Editing an antibody Fv against a Xanthobacter AlpA family regulatory protein

The starting design is an antibody Fv with a heavy chain (HC) and a light chain (LC), and it has no well-defined position on its target, an AlpA family phage regulatory protein from Xanthobacter. Every structure and binding outcome here is computed, and none is measured.

Target sequence: MPEEDSNAPTSNEPNLRFLRVEEVYQLVGIGRSFLDDLVREGDFPAPVYLSAKTRVWIEAEVLAWMRAKASSSRTRPPATHKVQRRRELA

Starting design: VH: QVQLQESGGGLVQPRGSLKLSCAASGFNILITWLNWVRQAPGKGLEWVARINSPFNRYATYYADSVRDRFTISRDDSQSMLYLQMNNLKTEDTGIYYCVRLEILSDLEYWGQGTTLTVSS VL: DIQLTQSPSSLAVSAGEKVTMNCKSSQNLLYSSYLKNRLAWYRQKPGQSPKLLIYWVSNRASGVPDRFTGSGSGTDFTLTISSVQAEDLAVYYCKQRYSSWTFGGGTKLEIK

Here is the predicted structure of the unmutated complex.
Amino acid sequence: MPEEDSNAPTSNEPNLRFLRVEEVYQLVGIGRSFLDDLVREGDFPAPVYLSAKTRVWIEAEVLAWMRAKASSSRTRPPATHKVQRRRELA
Amino acid sequence: QVQLQESGGGLVQPRGSLKLSCAASGFNILITWLNWVRQAPGKGLEWVARINSPFNRYATYYADSVRDRFTISRDDSQSMLYLQMNNLKTEDTGIYYCVRLEILSDLEYWGQGTTLTVSS
Amino acid sequence: DIQLTQSPSSLAVSAGEKVTMNCKSSQNLLYSSYLKNRLAWYRQKPGQSPKLLIYWVSNRASGVPDRFTGSGSGTDFTLTISSVQAEDLAVYYCKQRYSSWTFGGGTKLEIK
Repeated sequence: MPEEDSNAPTSNEPNLRFLRVEEVYQLVGIGRSFLDDLVREGDFPAPVYLSAKTRVWIEAEVLAWMRAKASSSRTRPPATHKVQRRRELA
Repeated sequence: QVQLQESGGGLVQPRGSLKLSCAASGFNILITWLNWVRQAPGKGLEWVARINSPFNRYATYYADSVRDRFTISRDDSQSMLYLQMNNLKTEDTGIYYCVRLEILSDLEYWGQGTTLTVSS
Repeated sequence: DIQLTQSPSSLAVSAGEKVTMNCKSSQNLLYSSYLKNRLAWYRQKPGQSPKLLIYWVSNRASGVPDRFTGSGSGTDFTLTISSVQAEDLAVYYCKQRYSSWTFGGGTKLEIK
């Protein structure tokens, strides 16, 4: 006999979760100012505005963005403005 | 492999309309901006329009010289970029290039261009 | 609006000479959070589409010879060709890349 399915939702469906900005940069593993630049330039998923002052991100979109970058951006770009300070005279 | 091929250029009278197309494949659409850049005969390069990735809900941006006359769009299911051009002026004459940008890496790919001539 | 001014508008040199051309921005292009300016250089040979040479001020694109060097920061940027070859006959453009792109007016390089 086939097993009877329960009426409960399956555990493999994604739950909708909103992330605040603090949760986003912690999840992605980047600094706040870098995240702000990504959002400003359109290089990151757009937020959802719950009010004029409250913005959140959809976790699934952030994770999809992370997966897309991980699959294509494996070469480290060289730094362009590395400042070399001269050592102080002893 | 990234491939970009423009089409749809031609001769149009002033105040006419034309739609350019670019078949754009071989890239991850989620991290790609698509652009149009033009070059008038004997002149320099001029950015025309950009459409962002789905992550930005396909936000669009236009140069002031074409705002309200041109509409950029993309159909990722067909791997197509479009430029609808209305109320054309002789100043719009030039070669139009489709340009793909991968965000963060700033890797760029340019098409061969398609020529638009606007003359009476 | 960010405007890019290139100088000189044209120049002619002999093969093997060093060439320097400049791009000046009306606004500071440095994003400190990136530690990068998003300024690029292109070469357009006669009858061809533009080709990316340099991105992020100083990074050579794939297949670009090491005689091409980019430098600068903030508002002042430079493309240098250390030993010009006959094939370098072209117009060179700088471009800034943020929310909109702006190209400089170009520098035409002729080889004597």

Binder residues are marked HC or LC and numbered sequentially along each chain, without an antibody numbering scheme. Unmarked residues belong to the target. Each step changes the reference, meaning the best design so far, and is compared with it.

Step 1. HC N56Y in CDR-H2 and LC N37F in CDR-L1 replace small amides with aromatic rings. With the pose unresolved, neither asparagine has a known partner. Predicted affinity for the target after these changes is reduced. The variant also finds no settled position, so there are no contacts to explain the drop. The starting design remains the reference.

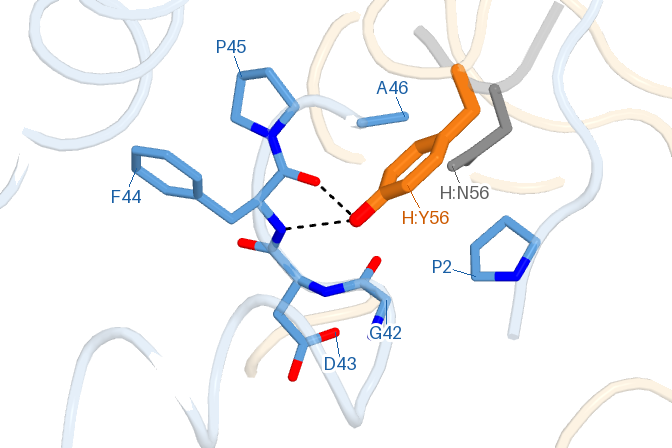
HC N56Y near target G42, D43, F44, P45 and A46, with the old side chain gray, the new one orange and target residues blue. Throughout, dashed lines are the polar contacts of just the one model drawn; the text follows the consensus of the predictions, so the two can differ.

Step 2. HC L104Y enlarges a hydrophobic residue in CDR-H3, and LC Y34S removes a ring from CDR-L1. Neither original residue has contacts that can be assigned. With these changes in place, the binder is predicted to underperform the reference. Its placement is still uncertain, leaving the cause open. Both changes are dropped.

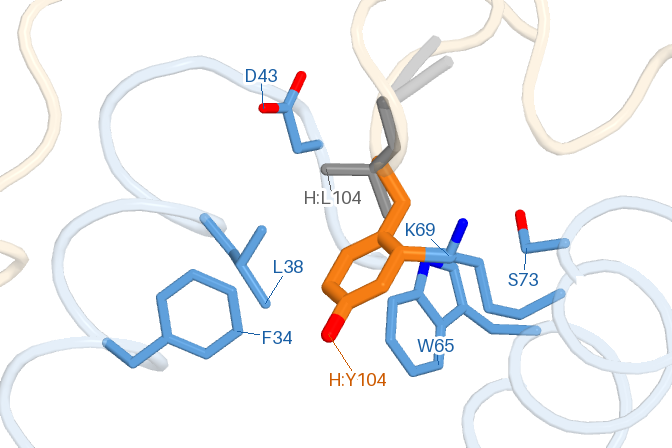
HC L104Y near target F34, L38, D43, W65 and K69.

Step 3. HC F55L trades a ring for a branched aliphatic chain in CDR-H2, and HC L104M puts an unbranched, flexible chain in CDR-H3. Again the old residues have no defined partners. Carrying both, the modelled complex appears far more stable than the reference, and a clear pose emerges. HC L55 rests against P45, E61 and W65, and its backbone hydrogen-bonds to that of A46. HC M104 lies among L38, D43, W65 and K69, with a backbone hydrogen bond to D43. The pair probably supplies well-fitting hydrophobic anchors around W65, though their shares cannot be separated. This design becomes the reference.

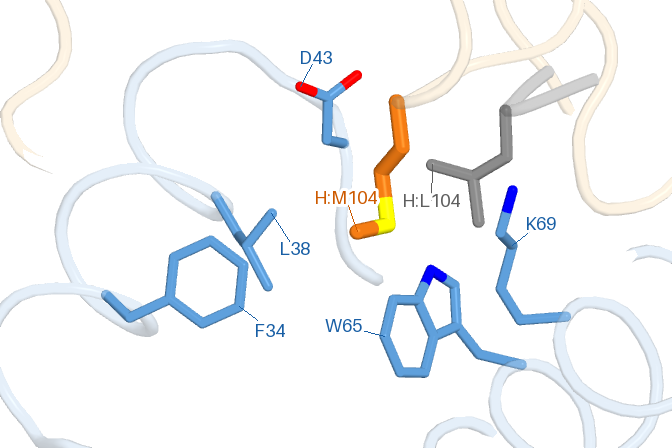
HC L104M with target F34, L38, D43, W65 and K69.

Step 4. HC L55F restores phenylalanine where leucine meets P45, E61, W65 and the A46 backbone. LC N59D adds a negative charge at a CDR-L2 position that only grazes T80. For predicted binding, the pair is strongly detrimental. The defined pose disappears. Since the starting design also has HC F55 and lacks a pose, a poorly fitting ring is the likelier cause, but the new charge may contribute. Neither change is kept.

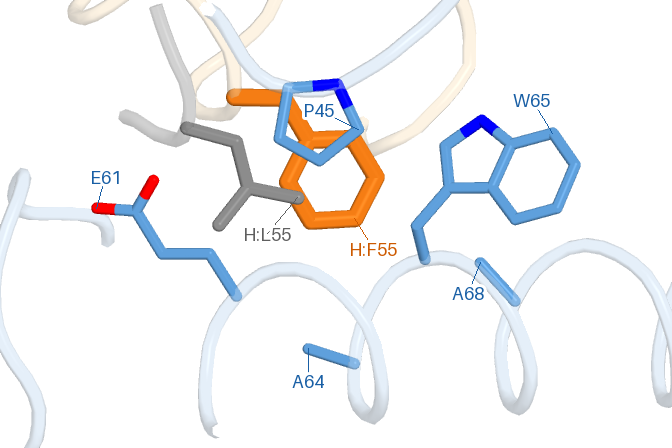
HC L55F near target P45, E61, A64, W65 and A68.

Step 5. HC W33H, made alone, shrinks a CDR-H1 tryptophan that lies against G42. The model suggests that it leaves affinity higher than before. The histidine hydrogen-bonds to D43 and to the G42 backbone, and the pose shifts. HC N56 now meets G42, HC I103 meets W65 and HC M104 reaches F34, while HC M104 lets go of D43 and LC S32 loses its bond to D37. A smaller polar ring plausibly suits this loop, with its exposed backbone and carboxylate, and lets neighbouring residues settle in. HC H33 joins the reference.

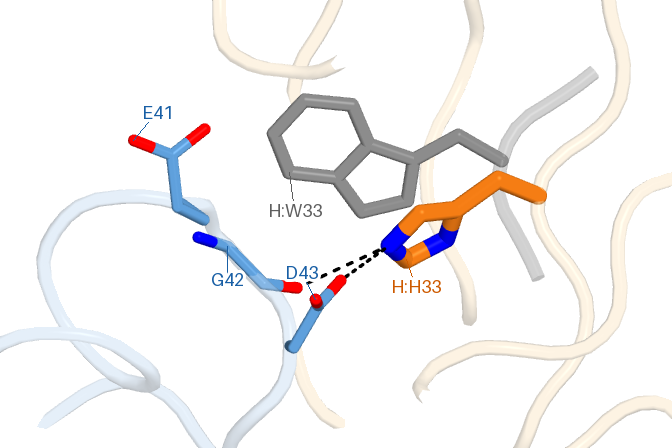
HC W33H with target E41, G42 and D43.

Step 6. HC I31V removes a methylene from a CDR-H1 residue that leans on the helix at A68 and K69. Predicted affinity after this change is reduced. Valine touches the same residues, but HC I103 loses contact with W65. The longer isoleucine may fill this edge more completely and help hold CDR-H3 in place. HC I31 stays.

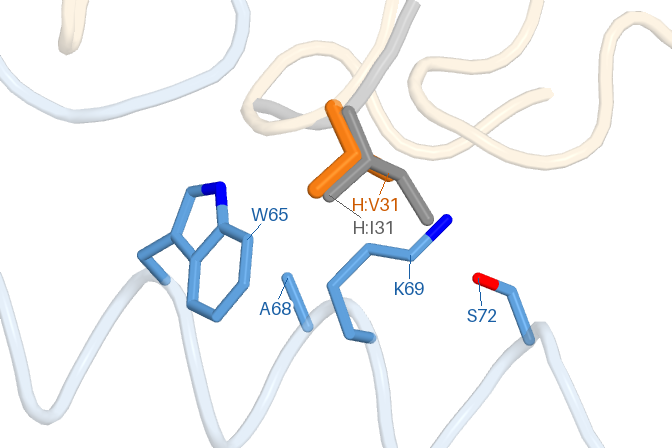
HC I31V with target W65, A68, K69 and S72.

Step 7. HC N52H and HC L55Y put rings into CDR-H2. The asparagine only brushes E41 and G42, while the leucine sits against P45, E61 and W65 and bonds to the A46 backbone. With these changes, the binder is predicted to fall far below the reference. HC H52 skims G42. HC Y55 keeps P45, E61 and the backbone bond, but meets A64 in place of W65. The pose shifts, parting HC H33 from D43 and HC E102 from K69 and S72. As in step 4, a ring at HC 55 seems to fit badly, although the histidine could share the blame. Both are discarded.

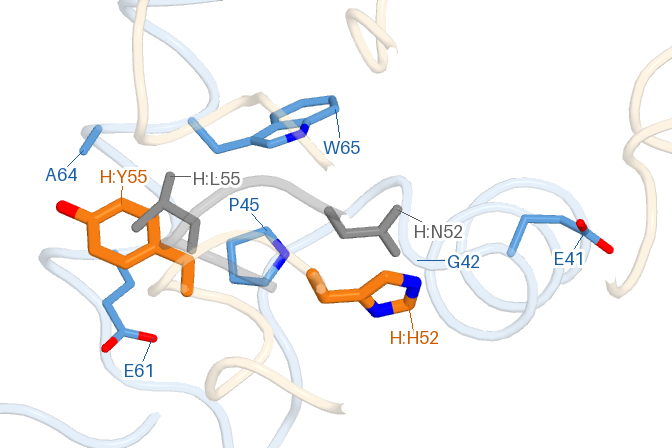
HC L55Y and HC N52H with target E41, G42, P45, E61, A64 and W65.

Step 8. LC S33A removes a CDR-L1 hydroxyl that hydrogen-bonds to D37, and LC Y98S removes a CDR-L3 ring that lies against E41. The modelled complex appears less stable than the reference. LC A33 touches F34 and D37 and bonds to D37 through its backbone, while LC S98 hardly reaches E41. In a shifted pose, LC Y31, LC S32 and LC R38 gain polar links to D43, D37 and E41 respectively. However, HC H33 loses D43, and HC E102 loses K69 and S72. The gains apparently do not repay these losses and the missing ring. The reference stands.

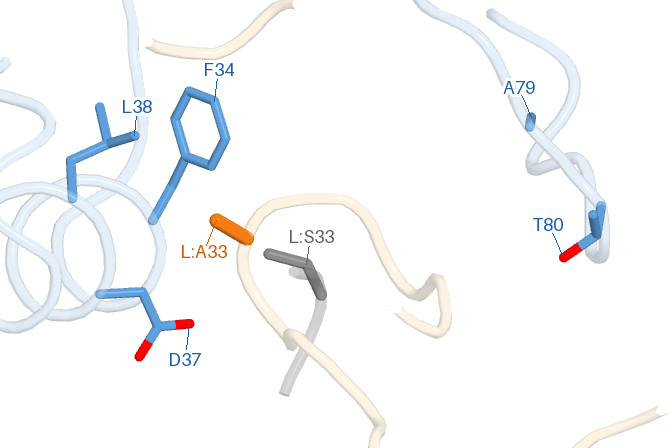
LC S33A with target F34, D37, L38, A79 and T80.

Step 9. LC S33W and LC Y98R place a bulky ring and a positive charge at the same positions, replacing the serine bonded to D37 and the tyrosine against E41. The pair is predicted to be detrimental to binding. LC W33 contacts I30, F34 and L38, and LC R98 forms a salt bridge with E41. The pose moves, bringing HC M104 and LC Y31 to D43 but separating HC H33 from D43, HC N56 from G42 and HC I103 from W65. Attractive local contacts may come at the expense of the HC fit. Losing LC Y98 is also common to this step and the previous one. Neither change is retained.

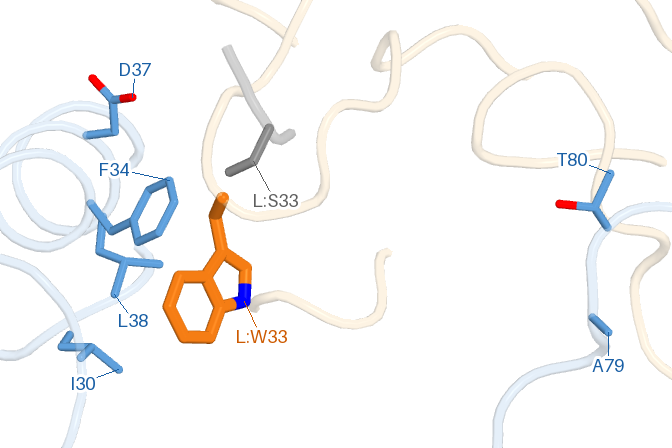
LC S33W with target I30, F34, D37 and L38.

Step 10. HC N52E makes an acid of the residue that brushes E41 and G42. LC L30I alters a CDR-L1 residue with no persistent target contact. The model suggests that affinity stays about where it was. HC E52 only grazes G42, and LC I30 remains unengaged. A shift brings HC M104 against D43 and away from F34, and costs the HC H33 bond to D43 and the HC I103 contact with W65. Both edited positions seem peripheral, and those lost contacts appear dispensable here. The reference is unchanged.

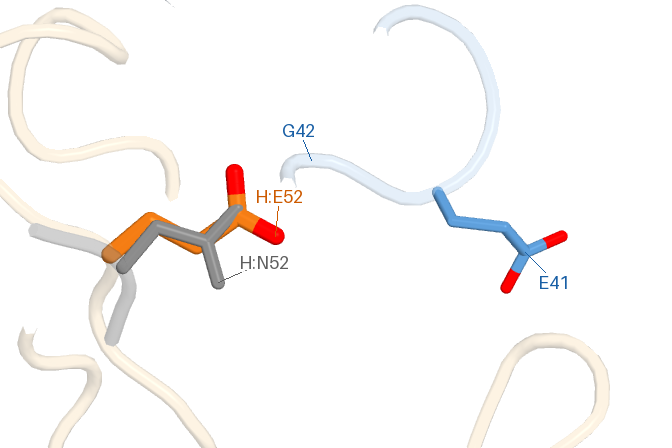
HC N52E with target E41 and G42.

Step 11. HC N56Q lengthens an amide that touches G42 and hydrogen-bonds to the F44 backbone. LC S99L enlarges a CDR-L3 residue whose backbone bonds to E41. Predicted affinity after these changes is improved. Both hydrogen bonds survive, while HC Q56 adds packing against F44 and LC L99 against E41. As the pose adjusts, HC R50 bonds to the E41 backbone, LC Y34 settles against D43, and LC S32 takes over from LC S33 at D37. The likely benefit is more buried surface with the polar links preserved, though neither change is tested alone. Both enter the reference.

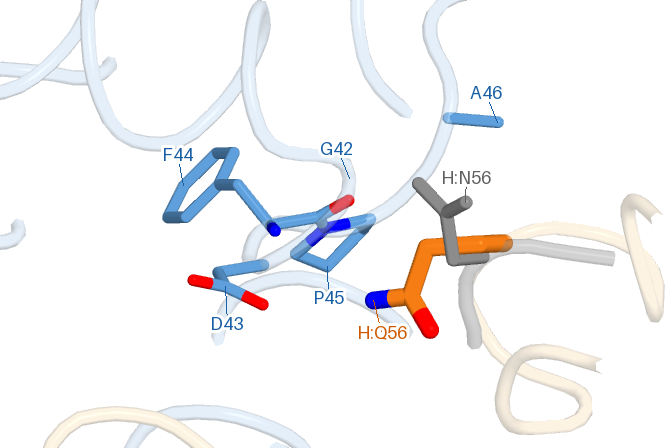
HC N56Q with target G42, D43, F44, P45 and A46.

Step 12. HC L55I moves the side-chain branch closer to the backbone at the residue meeting P45, E61, W65 and A46. LC R38T removes a CDR-L1 salt bridge with D43. With these in place, the binder is predicted to underperform the reference by a wide margin. It no longer has a reliable pose. Beta branching could disturb the fit beside A46, and threonine cannot balance the charge on D43, so either or both may be responsible. The changes are dropped.

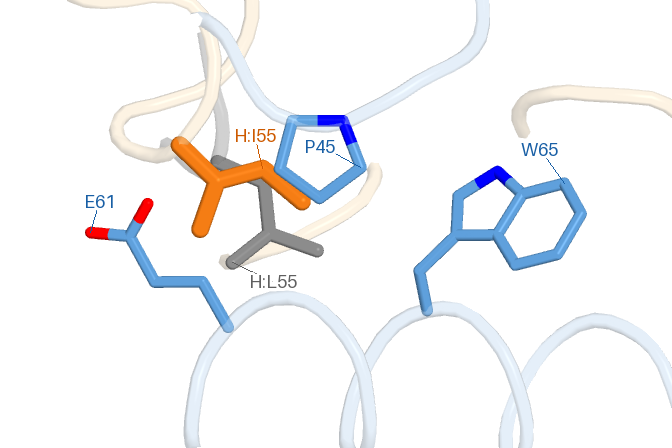
HC L55I near target P45, E61 and W65.

Step 13. HC I103V shortens a CDR-H3 residue that touches D43 and W65 and bonds to K69 through its backbone. LC L35G strips a CDR-L1 side chain from D37 and E41. The modelled complex appears about as stable as the reference. HC V103 keeps D43 and K69 but not W65, and LC G35 makes no lasting contact. The pose shifts, and HC H33, HC R50 and LC S32 lose their bonds to D43, E41 and D37 respectively. HC M104 gains packing and a backbone bond at D43, which may compensate. Neither change is adopted.

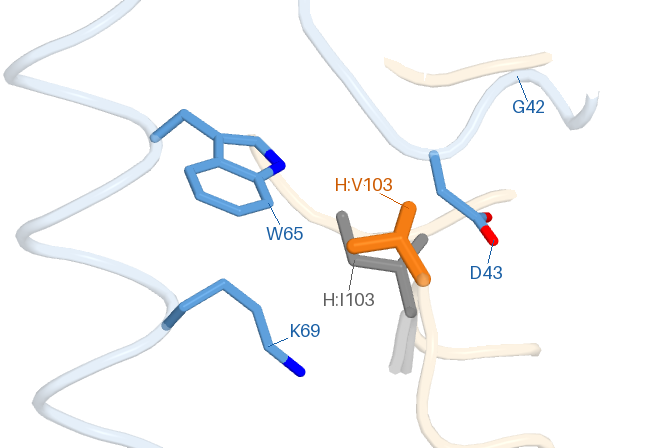
HC I103V with target G42, D43, W65 and K69.

Step 14. HC I103P puts proline at that same contact with D43, W65 and K69. LC Y34F removes the hydroxyl from a CDR-L1 tyrosine that spans F34, D37, L38, E41 and D43 and hydrogen-bonds to D43. For predicted binding, the pair is strongly detrimental. HC P103 only skims D43 and loses W65 and the K69 bond, while LC F34 keeps its neighbours except D43. In the shifted pose LC L99 reaches R40, but HC H33 loses D43, HC R50 loses E41, and the salt bridge from HC E102 to K69 breaks. Proline may force CDR-H3 into an unsuitable shape, with the missing hydroxyl a possible further cost. The reference holds.

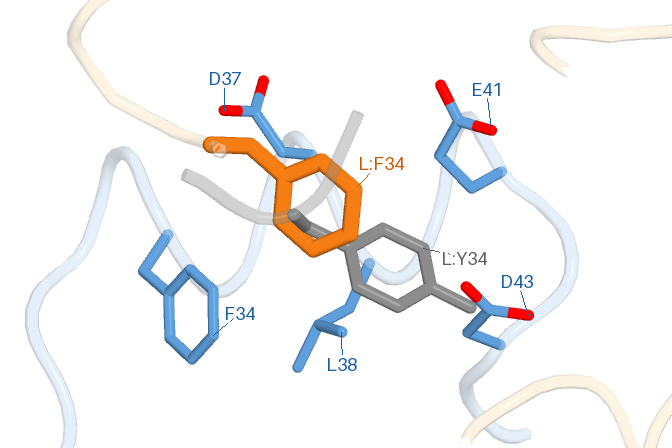
LC Y34F with target F34, D37, L38, E41 and D43, with the old binder laid onto the new pose.

Step 15. HC I103V again trims the residue at D43, W65 and K69, and LC Y34L replaces the tyrosine spanning F34, D37, L38, E41 and D43. The model suggests that affinity remains about where it was. HC V103 retains D43 and its backbone bond to K69, while LC L34 touches only F34. LC S33 moves onto F34 and takes the D37 bond from LC S32. HC H33 loses D43, and LC L35 loses E41. Since the whole tyrosine can go here at little cost, proline looks the likelier cause of the drop in step 14. These changes are not carried forward.

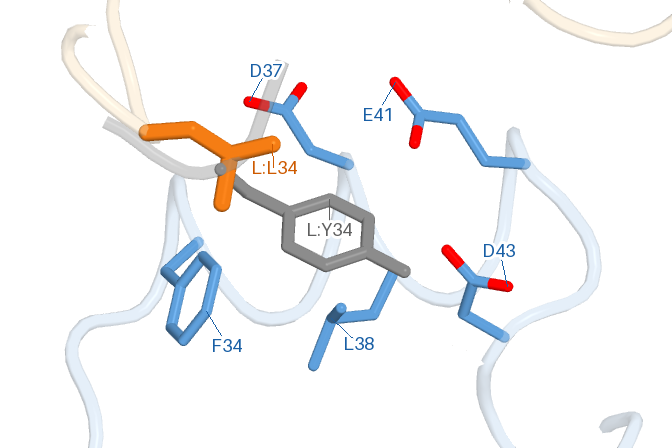
LC Y34L with target F34, D37, L38, E41 and D43.

The best design overall is the one from step 11, carrying HC W33H, HC F55L, HC N56Q, HC L104M and LC S99L. Its interface is confidently modelled, and it is predicted to bind far better than the starting design.

Final design: VH: QVQLQESGGGLVQPRGSLKLSCAASGFNILITHLNWVRQAPGKGLEWVARINSPLQRYATYYADSVRDRFTISRDDSQSMLYLQMNNLKTEDTGIYYCVRLEIMSDLEYWGQGTTLTVSS VL: DIQLTQSPSSLAVSAGEKVTMNCKSSQNLLYSSYLKNRLAWYRQKPGQSPKLLIYWVSNRASGVPDRFTGSGSGTDFTLTISSVQAEDLAVYYCKQRYLSWTFGGGTKLEIK

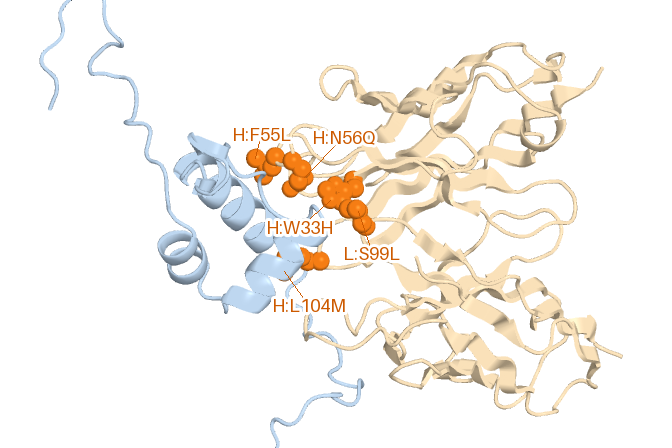
The whole final complex, with the target pale blue, the binder pale orange and side chains that differ from the start as orange spheres.

The predictions favor aliphatic side chains around target W65: leucine at HC 55 beside P45, methionine at HC 104 reaching F34 and L38, and isoleucine rather than valine at HC 31 against A68 and K69. Along the E41 to F44 stretch they favor polar partners, with histidine at HC 33, the clearest single gain, and glutamine at HC 56, accompanied by LC L99 and LC Y98 against E41. The favored design also complements the target's charges, pairing HC R50 and LC R38 with D43, HC R57 with E61, and HC E102 with K69. CDR-L1 and CDR-L2 contact P77, P78 and H81 at the edge, though their value there is little tested.

The predictions tolerate valine at HC 103 and smaller residues at LC 34 or LC 35. They disfavor designs with a ring or beta branching at HC 55, proline at HC 103, or the loss of LC R38 or LC Y98, although each of these warnings comes from paired changes. Above all, they favor added contact that preserves the fit around W65 and the G42 loop, since a new salt bridge or hydrophobic patch elsewhere does not by itself raise predicted affinity.